Biochemist: How does a small protein grip a site where aromatic rings lie beside exposed loop backbone and charges of both signs? The target is a Knr4/Smi1-like domain-containing protein from Actinomycetes, and the design is a 66-residue minibinder.

Target sequence: MAMAEDPIQRSFPELDLDTFWDDNDYALRAYVDRPPSDELIASVEVELGYRLPALYVALMQVHNGGMPRNTCCPAPNRTTWAEDHVAVSGIMGIGREKRYSLAGSAGSHFWIAEWGYPAIGVYFADCPSAGHDMVAFDYRDCGPGGEPRVVHVDQEVDYRITVLAPDFMSFVQALRPEADFDVED

Starting binder: MERYGLSARVKETKKYVRIAGETSEPIDVDDEEFVEKYKEELKKAIEEKGLVFDDDTKPFLQPLPR

Structure prediction before any mutation:
Amino acid sequence: MAMAEDPIQRSFPELDLDTFWDDNDYALRAYVDRPPSDELIASVEVELGYRLPALYVALMQVHNGGMPRNTCCPAPNRTTWAEDHVAVSGIMGIGREKRYSLAGSAGSHFWIAEWGYPAIGVYFADCPSAGHDMVAFDYRDCGPGGEPRVVHVDQEVDYRITVLAPDFMSFVQALRPEADFDVED
Amino acid sequence: MERYGLSARVKETKKYVRIAGETSEPIDVDDEEFVEKYKEELKKAIEEKGLVFDDDTKPFLQPLPR
């Protein structure tokens, strides 16, 4: 019986894997893939030119991509989307086959090459804007082998970059239900 | 009804612009017939702004939350 905790639970005990993901039919078709092998992880890192954060990799090895149930991250700036938050559609997994995978047809290079998003790192999460904003690992201050921040990039405001969190774990911990932002009646 | 966004690249600026809409059909982002069905609305909306759709690129379709 699996009594031992997986690596993500040891490193990230506050993350409730039973409730974090919304495995609806769209998520399963567009985001969720089989756990990545060590070889696939390494080849995706080489293709993208960046070392992926360890806790992101650990999470993808347990559940490779998907749509989080809590979709909203606080943001310090008013956007055309909202006064105080951004919304996430899904987190891209490590692979090439799913549309929303890091090296898939709507993966990080697609956003850079086709949509003109700045080449600051790895675009790892999309937003429900039909491509008009994205969430990325930002390696500008740490280099491609360092520990990136998590940023929001807004194509509608000339690719404005807003820091959401200092690392992947902090970003995931900051995700909240949209209802938390609608309490201002 | 399900909400969708459909984005296409404008030739002049090389930036994507979008329309949003609703459909009673299931949304399949890889379904070329679905995309083609709504492409004319997108072209019309772009052309009403005096812009030209970049036919060398495929429109980008995403289901949107309500």

Structural biologist: It has to cover the rings while giving the polar groups partners in place of water. Here binder F60 lies against target Y100, F110, W111 and W115, while binder Q62 hydrogen-bonds to a target loop. Binder K15, R18 and D30 pair with target D158, E156 and R99, respectively. All structures and outcomes here are computational predictions, with nothing measured.

Biochemist: Each variant builds on the best design so far. What does Y to F at position 16, in the binder's second strand, do?

Structural biologist: The predicted effect is strongly negative. Y16 rests on target W115 and makes backbone hydrogen bonds with target H132 and Q155. Phenylalanine lacks only the hydroxyl, yet the variant cannot be placed reliably, so its contacts offer no explanation.

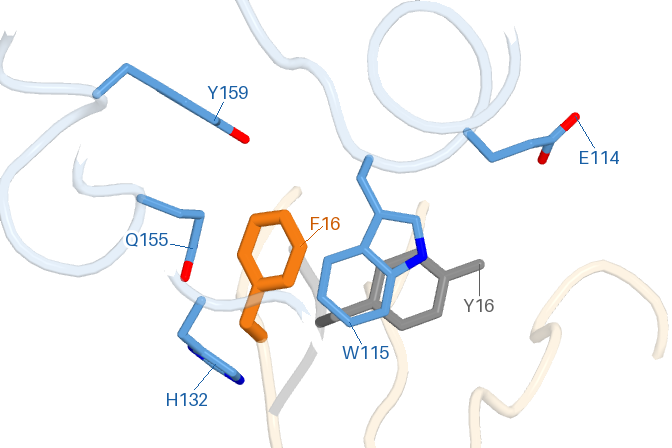
Y to F at position 16, with the old side chain gray, the new one orange and target residues, including W115, H132 and Q155, blue. Dashes in these pictures mark polar contacts in a single prediction; the text counts only contacts that most of the models share.

Biochemist: What about K to R at position 15 with L to V at position 64, in the second and third strands?

Structural biologist: The modelled interaction gets weaker. Arginine keeps the salt bridge to target D158, but valine hardly reaches target P128, which leucine lies against. The shorter side chain may be responsible, though neither mutation is isolated.

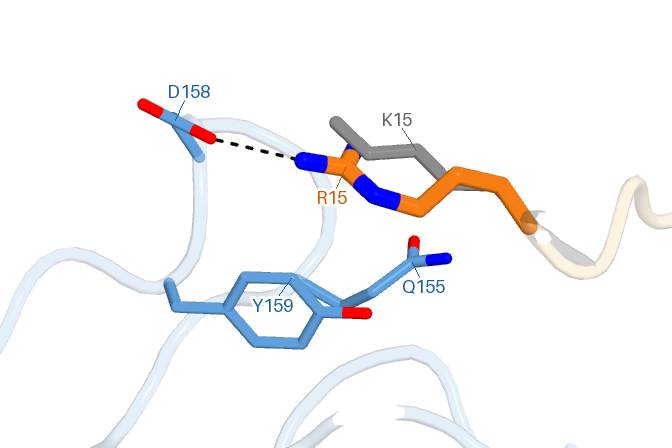
K to R at position 15, near target Q155, D158 and Y159.

Biochemist: And Y to F at position 16 with R to F at position 18, on the same strand?

Structural biologist: That is far inferior by the score. F16 touches target W115 and Q155, and F18 covers target S129, A130 and H132. However, arginine's salt bridge to target E156 and hydrogen bonds to S129 and H132 disappear, and nonpolar contact probably compensates poorly.

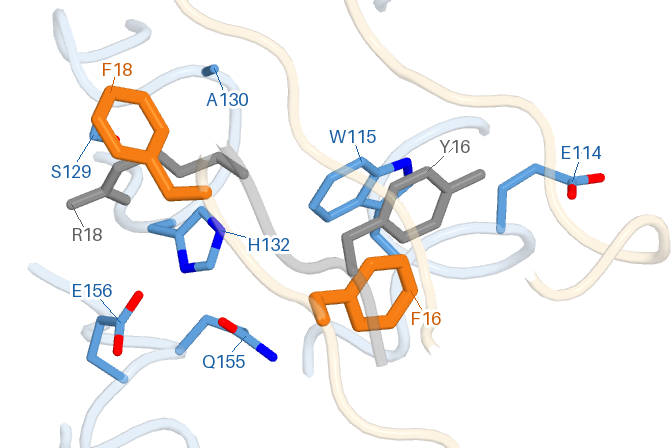
Y to F at position 16 and R to F at position 18, with target W115, H132 and E156.

Biochemist: How does R to N at position 9, in the first strand, fare with Y to M at position 16?

Structural biologist: The modelled interaction gets much weaker. R9 only grazes target E114, whereas methionine replaces the ring on target W115 with a flexible chain. That could matter, but there is no dependable pose to inspect.

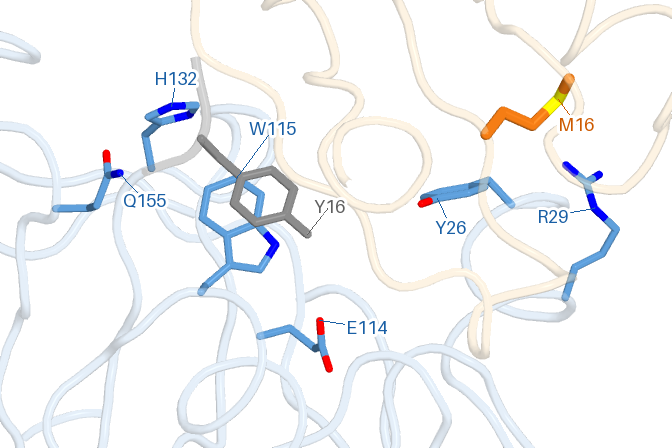
Y to M at position 16, overlaid on the earlier design's pose, near target E114, W115 and H132.

Biochemist: And Y to K at position 16 alone?

Structural biologist: It has a large negative predicted effect. Lysine still touches target W115 and hydrogen-bonds to the backbone of target E114, but the backbone bonds to H132 and Q155 are gone. A charged, flexible chain may be a poor substitute for a ring here.

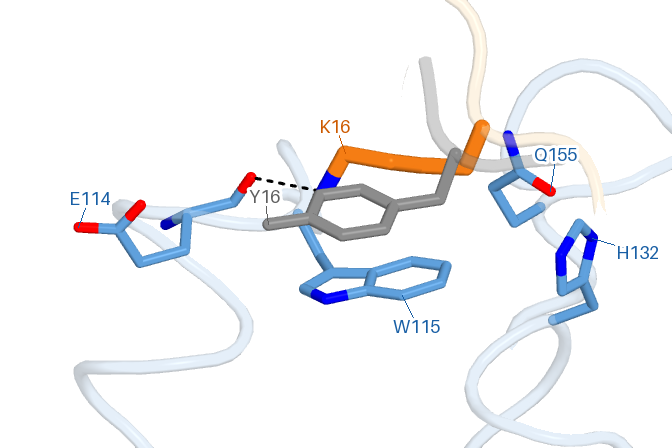
Y to K at position 16, beside target E114 and W115.

Biochemist: What happens with L to W at position 64?

Structural biologist: The predicted effect is about neutral, so the starting design stays. Leucine touches target P128, and the larger tryptophan also reaches S129 and A130. Binder S7 gains a hydrogen bond to target H132, while binder P65 loses contact with target P128. These changes may offset one another.

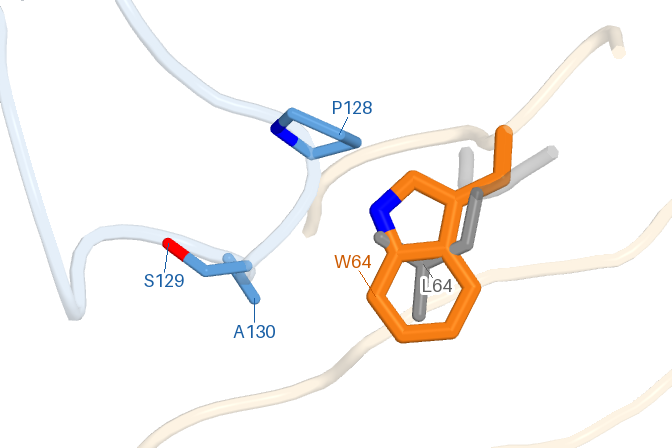
L to W at position 64, with target P128, S129 and A130.

Biochemist: What of D to G at position 30, in a loop, with Q to Y at position 62, in the third strand?

Structural biologist: By the score it is far inferior, and no trustworthy pose emerges. Glycine removes the charge that pairs with target R99. Tyrosine removes the amide of Q62, which bonds to target D126 and the backbone of C127, S129 and A130. Either loss could be costly.

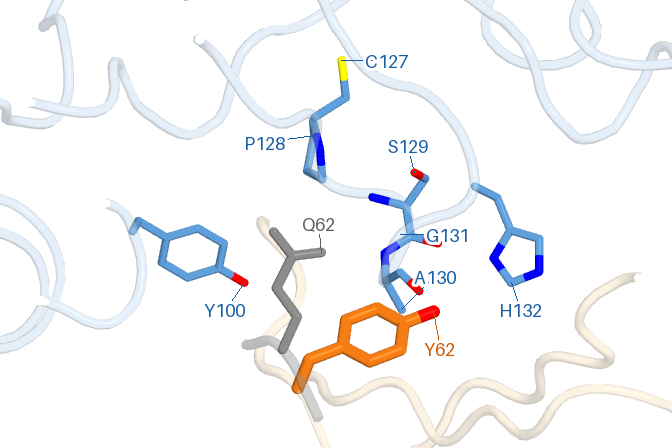
Q to Y at position 62, overlaid on the earlier design's pose, near target C127, S129 and A130.

Biochemist: And P to Y at position 63, also in the third strand?

Structural biologist: The predicted effect is positive, making this the best design so far. Both residues contact target Y26, but tyrosine plausibly offers that ring a broader surface. Binder S7 gains a hydrogen bond to target H132, binder Y16 gains one to the backbone of target E114, and binder Q62 meets target P128 as binder P65 leaves it. Some benefit may therefore come from resettling the interface.

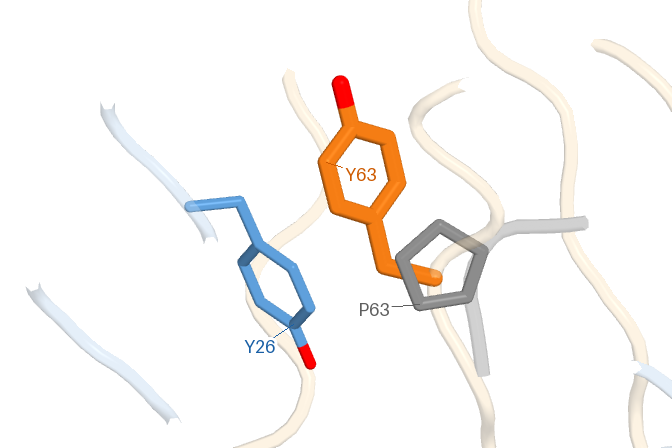
P to Y at position 63, beside target Y26.

Biochemist: With Y63 carried forward, what do Y to F at position 16 and R to F at position 18 do?

Structural biologist: The modelled interaction again gets much weaker. The new rings touch target W115, H132, Q155, S129 and A130 between them, but position 16 loses its bond to target E114 and position 18 its salt bridge to target E156. Extra packing apparently does not cover those losses.

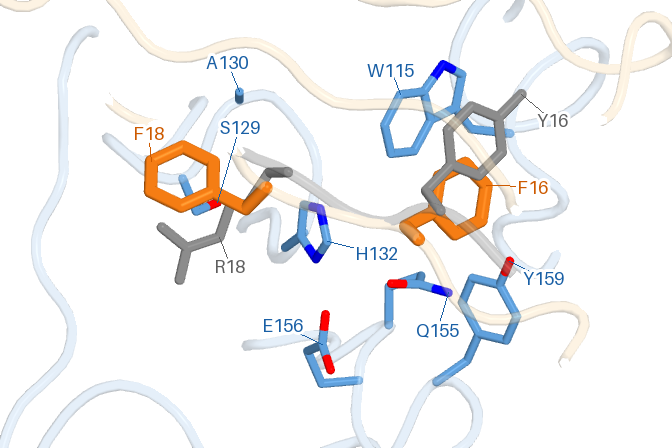
Y to F at position 16 and R to F at position 18, near target W115, S129, H132 and E156.

Biochemist: What about Y to F at position 16 with F to L at position 34, in the first helix?

Structural biologist: This variant is superior by the score and becomes the best design so far. F16 stays on target W115, losing the bond to target E114 but making a backbone hydrogen bond to Q155. Position 34 has no persistent target contact either way, so any influence is probably indirect. Since F16 alone is strongly unfavorable in the starting design, its effect may depend on L34, Y63 or both. The contacts do not settle which.

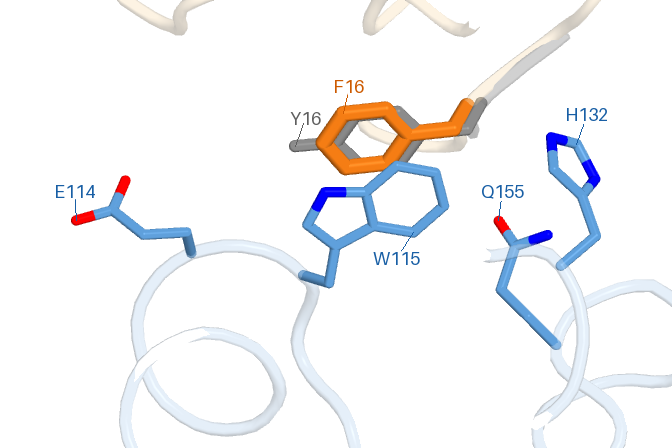
Y to F at position 16, with target E114, W115, H132 and Q155.

Biochemist: The binder now carries F16, L34 and Y63. What follows from Y to E at position 63?

Structural biologist: A strongly negative predicted effect. Glutamate still touches target Y26 and adds a salt bridge to target R29, but binder F16 loses its bond to target Q155, and binder Q62 and P65 lose some packing. An aromatic partner seems to suit target Y26 better than a charge does.

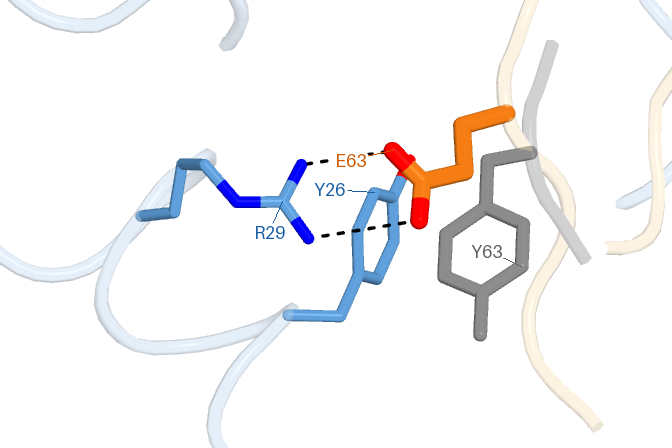
Y to E at position 63, with target Y26 and R29.

Biochemist: And R to L at position 18 with D to F at position 30?

Structural biologist: That pair is far inferior by the score. L18 retains only contact with target H132, and F30 lies against target R29, A30 and R99. The salt bridges to target E156 and R99 both vanish, and a new one between binder D28 and target R29 apparently cannot replace them.

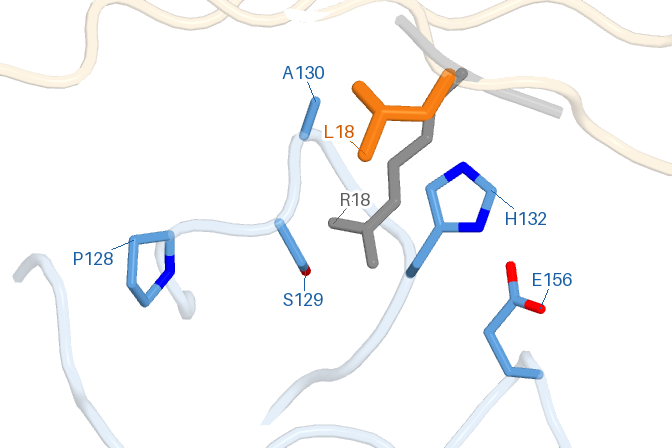
R to L at position 18, near target S129, H132 and E156.

Biochemist: Suppose L to I at position 6, in the first strand, accompanies D to F at position 30?

Structural biologist: The modelled interaction becomes much weaker. Either residue at position 6 merely brushes target A130, while F30 again trades the salt bridge with target R99 for packing. Binder R66 also loses its salt bridge to target D22. Position 30 is the likelier cause, though this pair cannot establish that.

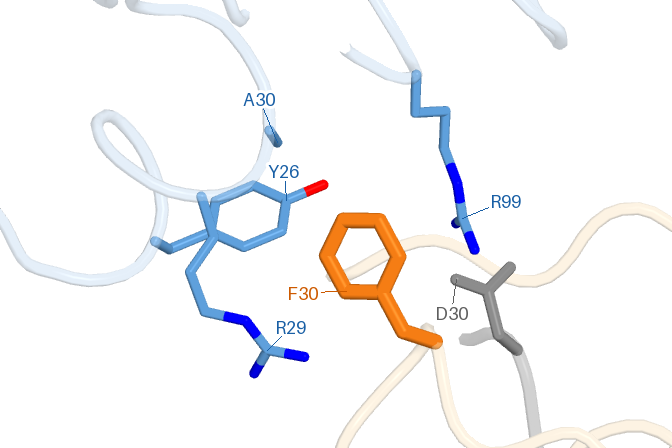
D to F at position 30, with target Y26, R29, A30 and R99.

Biochemist: What about E to I at position 25, in a loop, with K to N at position 49, in the first helix?

Structural biologist: The predicted effect is large and negative. Neither position holds a steady target contact before or after, so direct contacts do not explain it. Binder F16 loses its bond to target Q155 and binder R18 its packing against target S129, possibly reflecting a shift in the binder's shape.

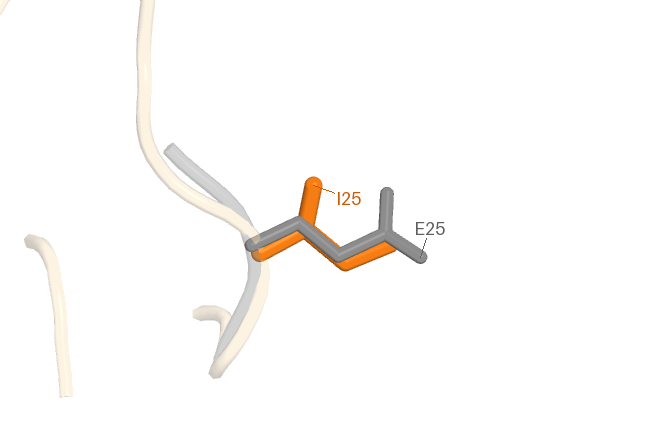
E to I at position 25, with no target residue near enough to draw.

Biochemist: And R to L at position 18 with P to D at position 26, in a loop?

Structural biologist: By the score, it is far inferior. Leucine touches target H132 but cannot reproduce arginine's salt bridge to target E156 or its hydrogen bond to the S129 backbone. Position 26 makes no lasting target contact, although replacing proline could loosen its loop.

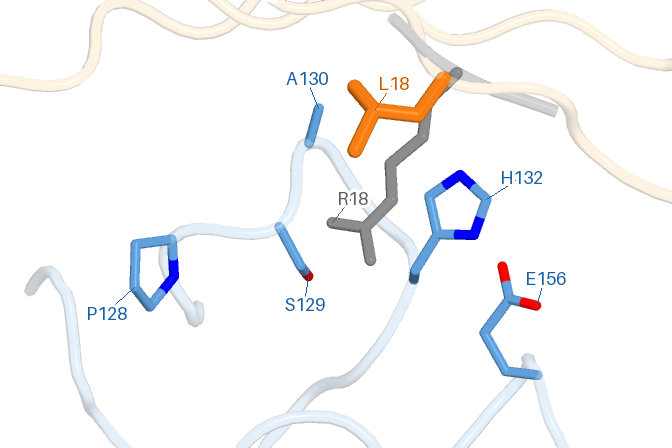
R to L at position 18, beside target S129, A130, H132 and E156.

Biochemist: How about G to H at position 5, in the first strand?

Structural biologist: The modelled interaction gets weaker. Glycine scarcely meets target A130, whereas histidine hydrogen-bonds to the backbone of target P128. Binder F60 gains contact with target R99, but binder F16 loses its bond to target Q155. Accommodating the added bulk may cost more than the new bond returns.

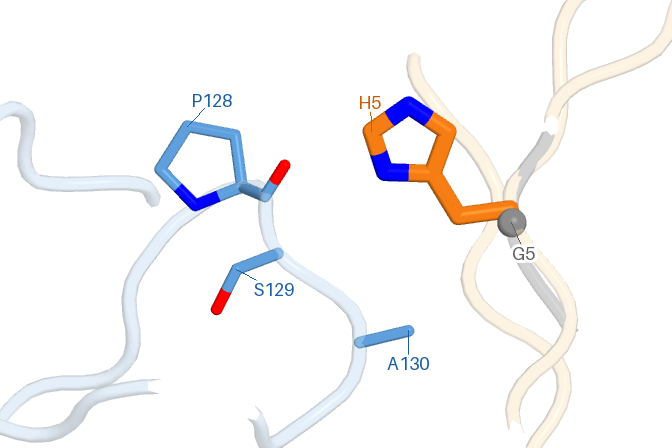
G to H at position 5, near target P128, S129 and A130.

Biochemist: And D to F at position 30 by itself?

Structural biologist: The predicted effect is strongly negative. The ring contacts target R29, A30 and R99, and binder D28 pairs with target R29, but the salt bridge to target R99 is lost, as is binder F16's bond to target Q155. This mutation is enough for a large drop, suggesting that target R99 is better served by a carboxylate.

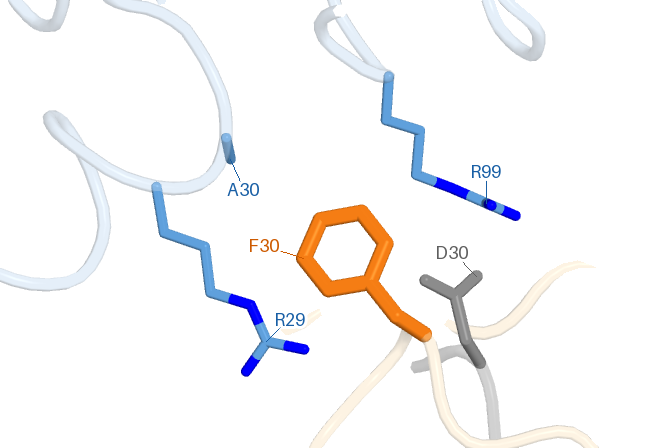
D to F at position 30, beside target R29, A30 and R99.

Biochemist: Which design is best overall?

Structural biologist: The one carrying P to Y at position 63, Y to F at position 16 and F to L at position 34. It is far superior to the start by the score, and its interface is predicted with confidence.

Final binder: MERYGLSARVKETKKFVRIAGETSEPIDVDDEELVEKYKEELKKAIEEKGLVFDDDTKPFLQYLPR

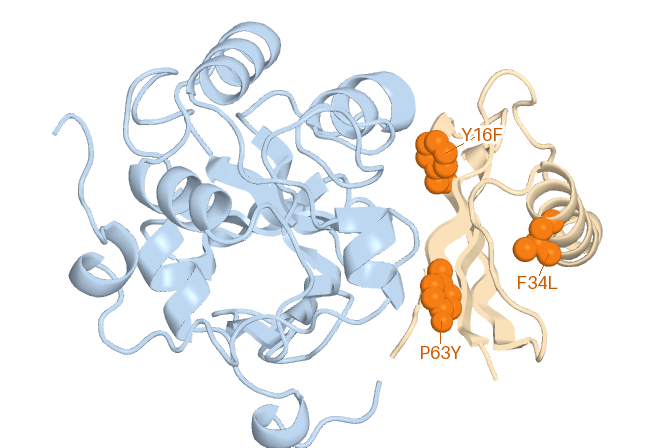
The whole final complex, with the target pale blue, the binder pale orange and side chains that differ from the start as orange spheres.

Biochemist: So what does this target want from a binder?

Structural biologist: The predictions favor aromatic packing supported by matched polar groups. That means tyrosine at binder position 63 against target Y26, and a ring at position 16 against target W115, with phenylalanine favored only alongside L34 and Y63. Binder F60 occupies the aromatic cluster, though no variant tests it.

They also favor an acid at binder position 30 for target R99. Paired mutations give less direct support to binder R18 for target E156, binder Q62 for the target's D126 to A130 loop, and at least leucine's reach at position 64 for target P128. A positive residue at position 15 keeps the pairing with target D158.

They disfavor swapping the salt bridges at positions 18 and 30 for hydrophobic contact, putting lysine at 16 or glutamate at 63, and placing histidine at 5. Even positions away from the interface need care, since changing them can greatly weaken the modelled interaction.